Side-chain swaps in a nanobody designed against RelE/StbE

The target is the mRNA interferase RelE/StbE from Hyphomicrobiales: MKTVTYTSAALADLAKHRNRAAKIMDKVERYAADGLGNVKQLTGSPAKRLRVGDFRVIFEETATTITVSRIAPRGGIYD

The starting nanobody, numbered sequentially along its chain: QVQLVESGGGLVQAGGSLKVSCAASGRTDSLLYMAWFRQAPGKEREFVSGISMSGRTNYADSVKGRFTISRDNTKNTVSLQMDSLKPEDTAVYYCAAAVTLSSRYTPPGHYNYWGQGTQVTVSS

Predicted structure:
Amino acid sequence: MKTVTYTSAALADLAKHRNRAAKIMDKVERYAADGLGNVKQLTGSPAKRLRVGDFRVIFEETATTITVSRIAPRGGIYD
Amino acid sequence: QVQLVESGGGLVQAGGSLKVSCAASGRTDSLLYMAWFRQAPGKEREFVSGISMSGRTNYADSVKGRFTISRDNTKNTVSLQMDSLKPEDTAVYYCAAAVTLSSRYTPPGHYNYWGQGTQVTVSS
Repeated sequence: MKTVTYTSAALADLAKHRNRAAKIMDKVERYAADGLGNVKQLTGSPAKRLRVGDFRVIFEETATTITVSRIAPRGGIYD
Repeated sequence: QVQLVESGGGLVQAGGSLKVSCAASGRTDSLLYMAWFRQAPGKEREFVSGISMSGRTNYADSVKGRFTISRDNTKNTVSLQMDSLKPEDTAVYYCAAAVTLSSRYTPPGHYNYWGQGTQVTVSS
């Protein structure tokens, strides 16, 4: 399992969507463990996005780490 | 800053049950993994059980099937229900919290915050 860290911005984003936070975090944990999930690399960026229902989890990934930077609803620049 | 305070320790006869609890205060939204460790006299502190913020759990082999960890993110508490207690379970039980998730969750060095501990004594 890759090591998962959330930025202050990502934690603030999760606080705005508390009713979905546990499911969002669970999907991030699953991706960190086995690489499964609806993931695309963002154009022109090392960042990737994981789809969780109506939300997109924006993160950067190395061989051993995942750093979540934002969590945003669909229909924004992270689609 | 985070503070962790354990409660619920005590004396119980072998075969009995006990619940210990840990209350977290301060900046608790970053506590991605919380765990119980224990330390018997003359021994190293060892991992007992842990739980992620999403509710995924881990147990040491010696306690599987007897201990149950739970977490209430609304109250910022973690509890350990200990059933079928044995004299070998006698130890100081420590609550610990980490700001990262890792597959290396058993080393004490993974954890950023520690409580002061609560004594659990199991008499034969």

All structures and changes in binding here are computed predictions, not measurements.

How would you classify the S30F/L101E/S103I mutant: affinity-enhancing, affinity-reducing or neutral? The binder's Ser30 (CDR1) and Ser103 (CDR3) graze target Leu11 and Met1, respectively. Its Leu101 (CDR3) rests against target Met1, Val4 and Glu29, and forms a backbone-to-backbone hydrogen bond with Val4.

Result: Predicted to be strongly affinity-reducing, with no reliable bound arrangement. Glu101 would bring negative charge beside target Glu29, a plausible cause, though the other swaps may contribute.

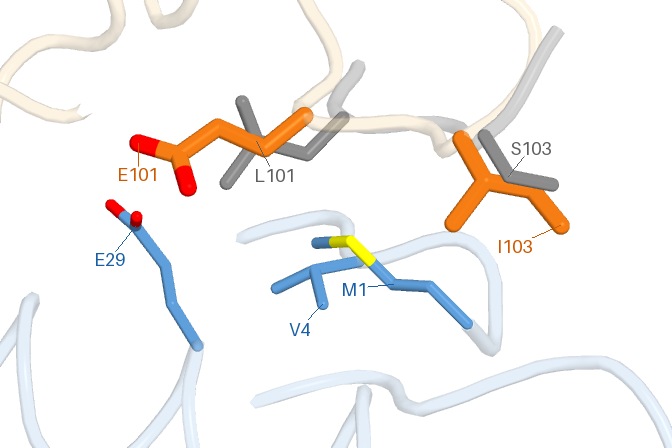
L101E and S103I overlaid on the starting pose near target Met1, Val4 and Glu29, with old side chains gray, new ones orange and target residues blue. Throughout, dashed lines are the polar contacts of just the one model drawn; only those that persist from model to model count as bonds in the text.

Does the V99T/S103G mutant hold onto the target as well as the starting design? In CDR3, Val99 makes no lasting target contact, and Ser103 only brushes target Met1.

Result: Yes, and it is predicted to hold better, becoming the current lead. Thr99 stays off the target and Gly103 still brushes Met1, so the contacts do not explain the gain. Glycine may let the loop settle more comfortably.

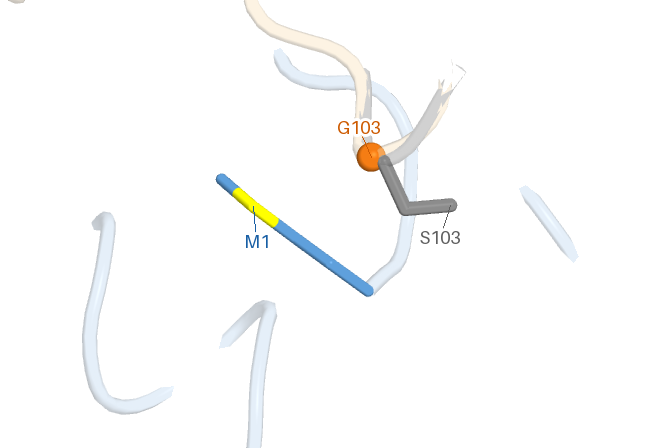
S103G beside target Met1.

Is D29S/T100I worth pursuing for binding? In the current lead, Asp29 (CDR1) grazes target Leu11, and Thr100 (CDR3) lightly touches the target strand at Thr3, Val4 and Thr5.

Result: No, it is predicted to bind far worse, without a dependable pose. Isoleucine lacks threonine's hydroxyl and may suit this partly polar strand poorly, but such light contacts leave the cause uncertain.

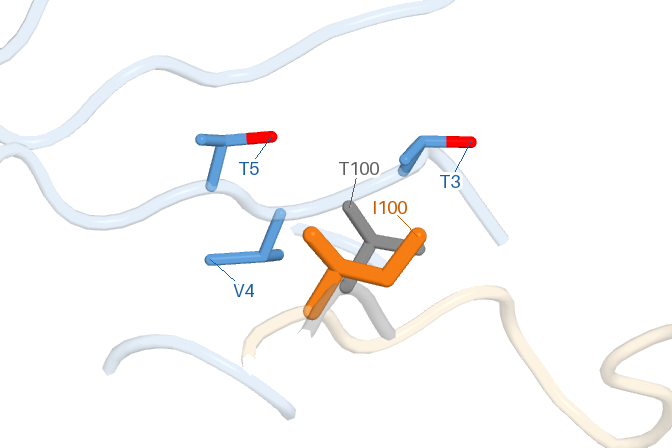
T100I beside target Thr3, Val4 and Thr5.

What is M53L/R104G/N112D likely to do to binding? Met53 (CDR2) lies against Met25 on a target helix, while Arg104 and Asn112 (CDR3) have no persistent target contact.

Result: Likely diminish it greatly, as no convincing complex is predicted. Leucine keeps position 53 hydrophobic, so the trouble may lie in CDR3, which becomes more negative and perhaps floppier.

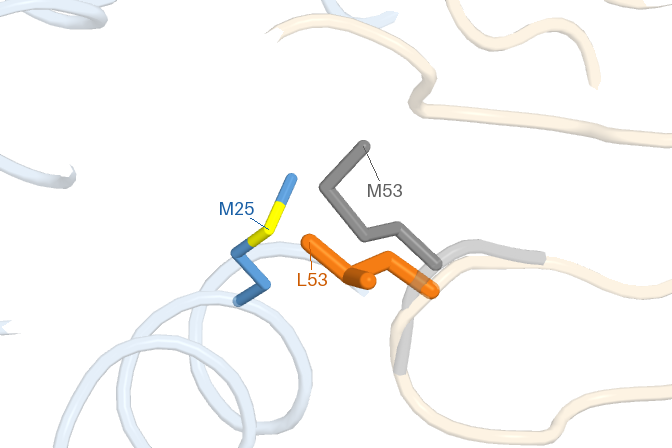
M53L beside target Met25.

If you tried D29L/L101I, what outcome would you anticipate? The binder's Asp29 skims target Leu11, and its Leu101 touches target Val4 and Glu29 while hydrogen bonding to the Val4 backbone.

Result: Essentially no predicted change, so the current lead stays. Leu29 reaches target Ala15. Ile101 leans on target Met1 and Glu29 and keeps the backbone bond, suggesting that a similar aliphatic side chain can serve here.

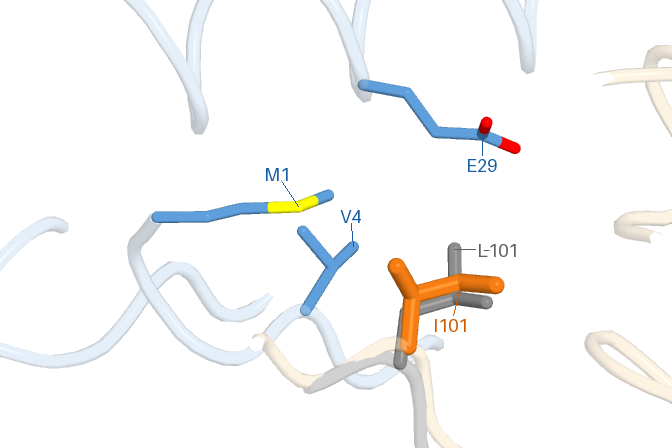
L101I among target Met1, Val4 and Glu29.

Is D29N/S54R affinity-enhancing, affinity-reducing or neutral? Asp29 is in slight contact with target Leu11. Ser54 (CDR2) nestles against target Met25 and Asp26 and hydrogen bonds to target Glu29.

Result: Sharply affinity-reducing in the prediction, which finds no trustworthy pose. Arginine might seem suited to the acidic helix, but serine sits so close that a long side chain probably has no room.

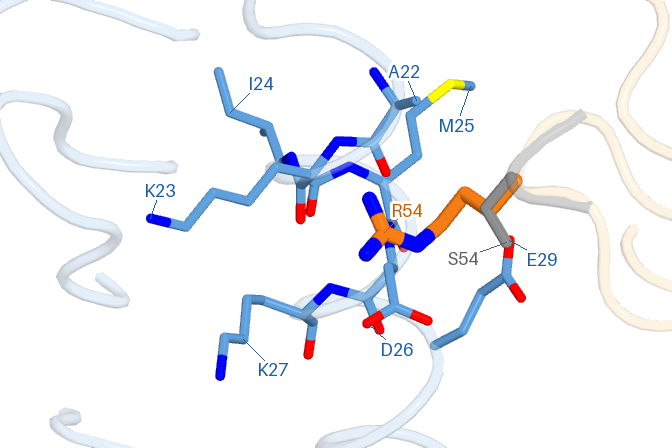
S54R overlaid on the current lead's pose, along target Ala22 to Lys27 and Glu29.

Does M53T/S54H keep the current lead's hold? Both old residues touch target Met25, and Ser54 also meets target Asp26 and Glu29.

Result: No, the predicted hold is much weaker and the binder's placement uncertain. Threonine offers Met25 less hydrophobic surface, and the histidine ring may crowd the helix.

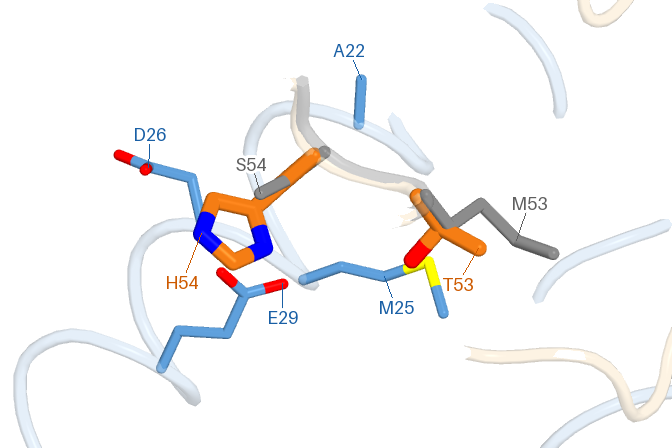
M53T and S54H overlaid on the current lead's pose near target Ala22, Met25, Asp26 and Glu29.

Is S54W/G103F worth pursuing? Ser54 lies against the target helix, hydrogen bonded to its Glu29, and Gly103 just reaches target Met1.

Result: No, predicted binding is far worse, and no clear docking emerges. Both swaps replace a tiny residue with an aromatic one, which could obstruct the helix contact or distort CDR3.

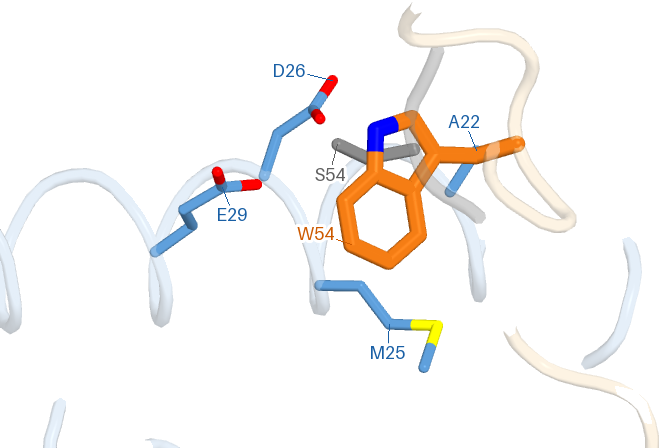
S54W near target Ala22, Met25, Asp26 and Glu29.

What is S52V/G103I likely to do? Ser52 (CDR2) hydrogen bonds to target Glu29, and Gly103 grazes target Met1.

Result: Likely weaken binding severely, since the modelled complex is unreliable. Valine cannot donate a side-chain hydrogen bond to the carboxylate, and isoleucine may restrict the loop at 103.

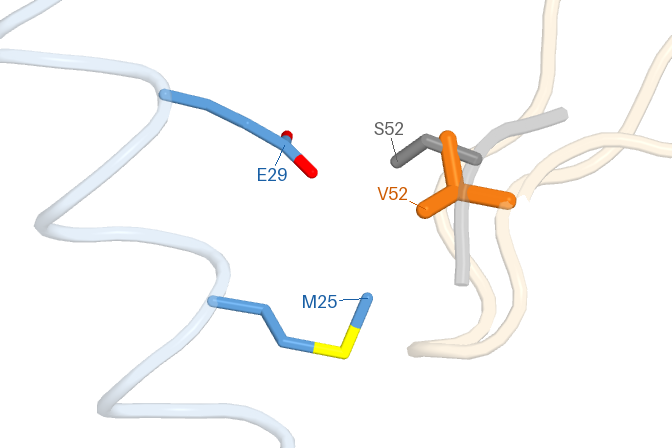
S52V near target Met25 and Glu29.

What would you anticipate from S54D/R56S? Ser54 touches target Met25, Asp26 and Glu29. Arg56 (CDR2) forms salt bridges with target Asp26 and Glu29, hydrogen bonds to the Asp26 backbone, and lies along Glu29 and the like-charged target Arg30.

Result: A steep predicted decline, with no settled binding mode. The swaps remove a positive charge and add a negative one opposite an acidic patch, probably turning attraction into repulsion.

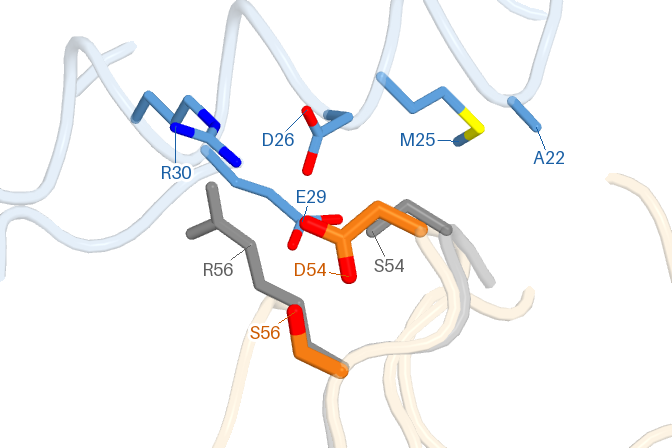
S54D and R56S overlaid on the current lead's pose near target Asp26, Glu29 and Arg30.

How would you classify R27D/L101H? Arg27 (CDR1) has no regular contact with the target, while Leu101 sits against target Val4 and Glu29 and bonds to the Val4 backbone.

Result: Heavily affinity-reducing by prediction, with the pose in doubt. A polar ring may fit poorly where leucine lay, though the charge reversal at 27 could also matter.

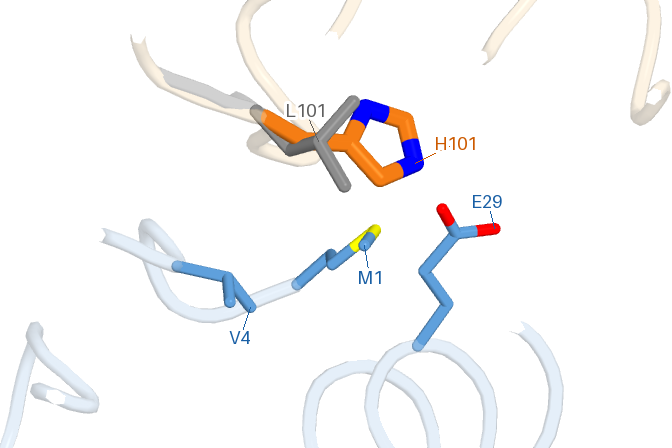
L101H among target Met1, Val4 and Glu29.

Does S30G/S54D/G103S hold on as well as before? Ser30 and Gly103 skim target Leu11 and Met1, respectively, and Ser54 hydrogen bonds to target Glu29 beside Met25 and Asp26.

Result: No, it is predicted to hold far less well and lacks a credible pose. Arg56 is retained this time, which strengthens the suspicion that Asp54 is unwelcome near the target's carboxylates, without isolating it.

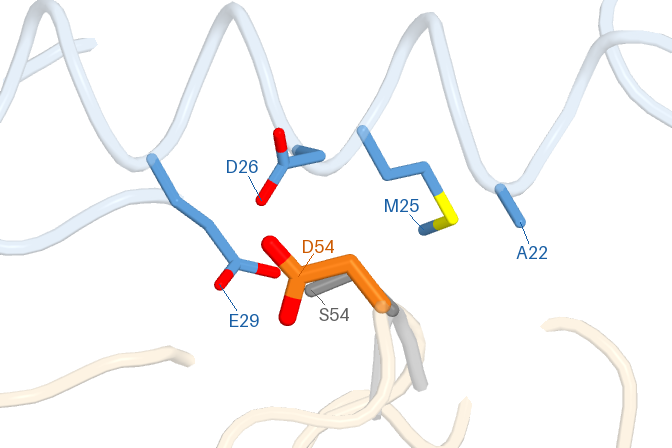
S54D overlaid on the current lead's pose near target Ala22, Met25, Asp26 and Glu29.

Is T100I/L101F/S102Q worth pursuing? Thr100 brushes target Thr3 to Thr5, Ser102 brushes target Thr3, and Leu101 between them makes the backbone bond to target Val4 and touches target Glu29.

Result: No, it is expected to bind much worse, and its position is unresolved. Enlarging consecutive residues may push CDR3 off the target strand.

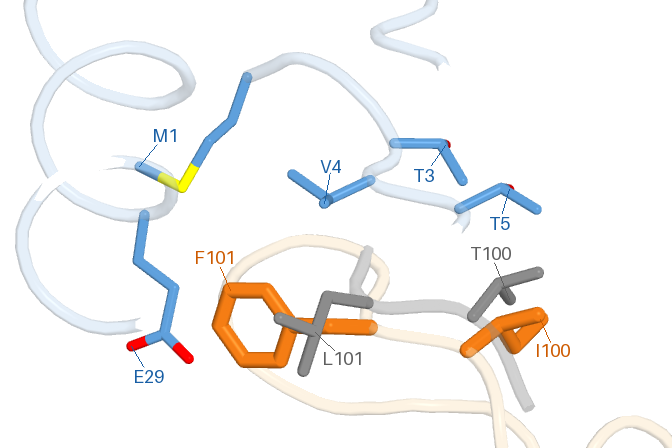
T100I and L101F near target Met1, Thr3 to Thr5 and Glu29.

What is S30N/S52R/M53L likely to do to binding? Ser30 grazes target Leu11, Ser52 hydrogen bonds to target Glu29, and Met53 rests on target Met25.

Result: Likely enhance it, according to the prediction, and this mutant becomes the current lead. Arg52 forms a salt bridge with Glu29, Leu53 keeps the Met25 contact, and Asn30 still grazes Leu11. Elsewhere, Arg27 gains a hydrogen bond to target Ser8 and Thr100 settles on target Thr3. Ser54 trades target Asp26 and Glu29 for Ala22, and Arg56 stops lying along Glu29. The new charge pair is a plausible source of the gain, although no swap is tested alone.

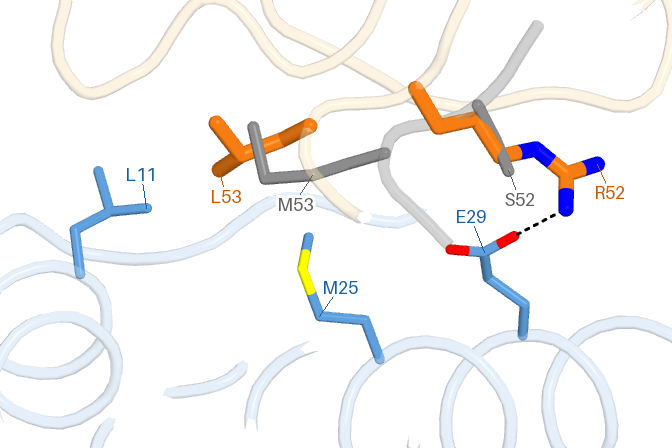
S52R and M53L with target Leu11, Met25 and Glu29.

If you tried R52L/L101K, what would you anticipate? Both old residues meet target Glu29, Arg52 through its salt bridge, and Leu101 also bonds to the target's Val4 backbone.

Result: A large predicted decline, with no dependable complex. Leucine cannot pair with the carboxylate, and lysine at 101 apparently does not make up for it.

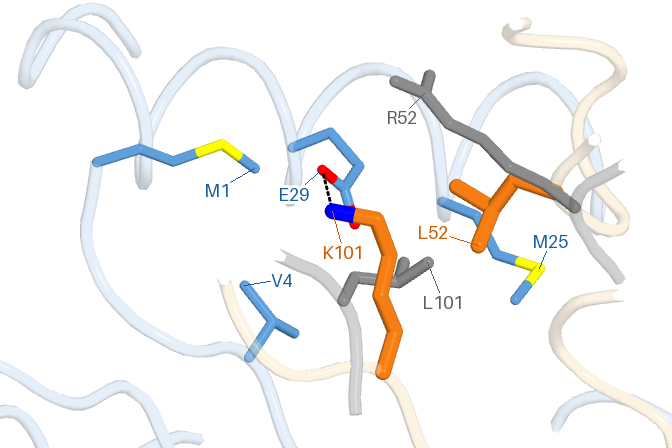
R52L and L101K near target Met1, Val4, Met25 and Glu29.

Is L32F/L53A affinity-enhancing, affinity-reducing or neutral? Leu32 (CDR1) lies against target Tyr6, and Leu53 against target Met25.

Result: Predicted to be strongly affinity-reducing, leaving the pose undetermined. Phenylalanine may be too bulky beside Tyr6, and alanine too short to cover Met25.

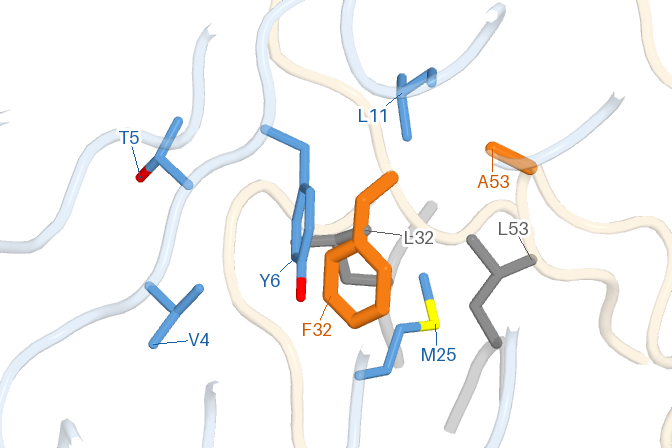
L32F and L53A near target Tyr6, Leu11 and Met25.

Does L32R/S54L/R56M hold on as well as the current lead? Leu32 touches target Tyr6, Ser54 fits against target Ala22 and Met25, and Arg56 now only brushes target Asp26.

Result: No, its predicted hold is far poorer, with no believable placement. Charge enters a hydrophobic contact, bulk enters a close one, and a positive charge leaves the acidic patch; any of these could be responsible.

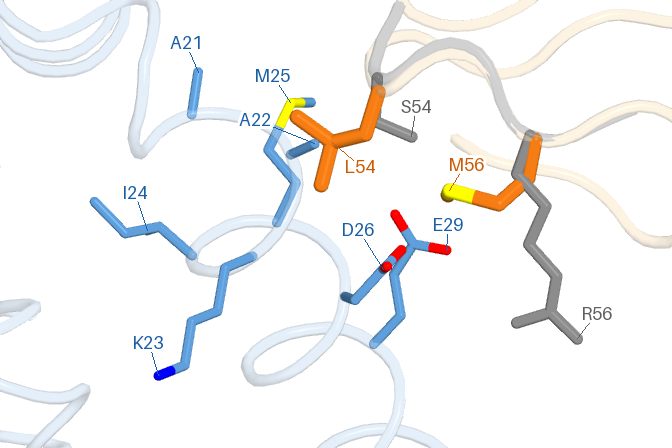
S54L and R56M overlaid on the current lead's pose, along target Ala21 to Asp26 and Glu29.

Is A98S/P107R worth pursuing for binding? Neither Ala98 nor Pro107, both in CDR3, keeps in contact with the target.

Result: Yes, it is predicted to bind better and becomes the current lead. The new residues also stay off the target, while Ser54 gains a hydrogen bond to target Asp26 and Leu101 eases away from target Glu29. The effect is presumably indirect, perhaps through loop shape or overall charge.

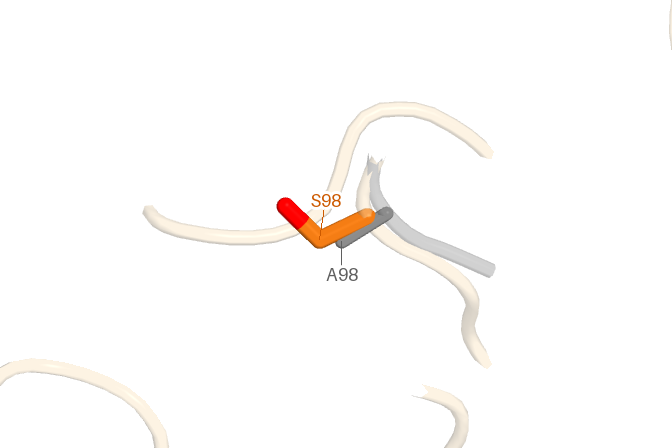
A98S, with no target residue close enough to be drawn.

What is R52S/G103S likely to do? Arg52 lies along target Glu29 and forms a salt bridge with it, and Gly103 skims target Met1.

Result: Likely diminish predicted binding a great deal, so the current lead stays. Ser52 and Ser54 hydrogen bond to Glu29, Ser103 still skims Met1, and Leu101 regains contact with target Val4 and Glu29. However, Ser54 loses target Ala22 and its bond to target Asp26, and Arg56 no longer lies against Asp26. Neutral hydrogen bonds seem a poor substitute for the salt bridge, though losing glycine may also count.

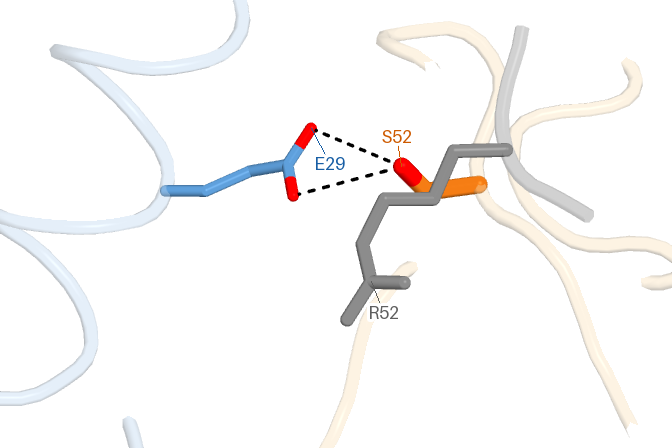
R52S beside target Glu29.

The best design overall carries S30N/S52R/M53L/A98S/V99T/S103G/P107R. It has a confidently modelled interface and is predicted to bind far better than the start: QVQLVESGGGLVQAGGSLKVSCAASGRTDNLLYMAWFRQAPGKEREFVSGIRLSGRTNYADSVKGRFTISRDNTKNTVSLQMDSLKPEDTAVYYCAASTTLSGRYTRPGHYNYWGQGTQVTVSS

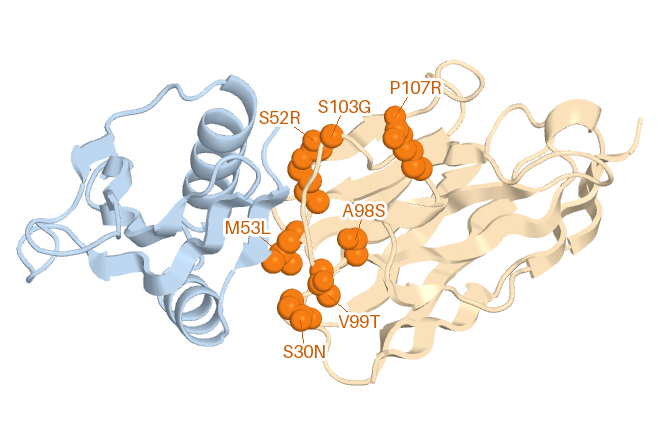
The final complex, with the target pale blue, the binder pale orange and side chains that differ from the start as orange spheres.

What does this target want from a binder? On its helix, the predictions favor positive charge facing the acidic residues: binder Arg52 paired with target Glu29, and binder Arg56 with target Asp26. They favor a medium hydrophobic residue at 53, leucine or methionine, against target Met25, and a small serine at 54, close to target Ala22 and Met25 and hydrogen bonded to Asp26.

Near the target's N-terminus, they favor leucine or isoleucine at 101 with its backbone bonded to target Val4, Thr100 against target Thr3, Leu32 against target Tyr6, and Arg27 bonded to target Ser8. Glycine at 103 appears in every improved mutant, and CDR3 residues away from the interface can help too.

The predictions argue against larger or acidic residues at 54, hydrophobic ones at 52, short ones at 53, charged or aromatic ones at 101, and added bulk at 32, 100 or 103. Because every mutant combines swaps, each of these preferences remains an inference.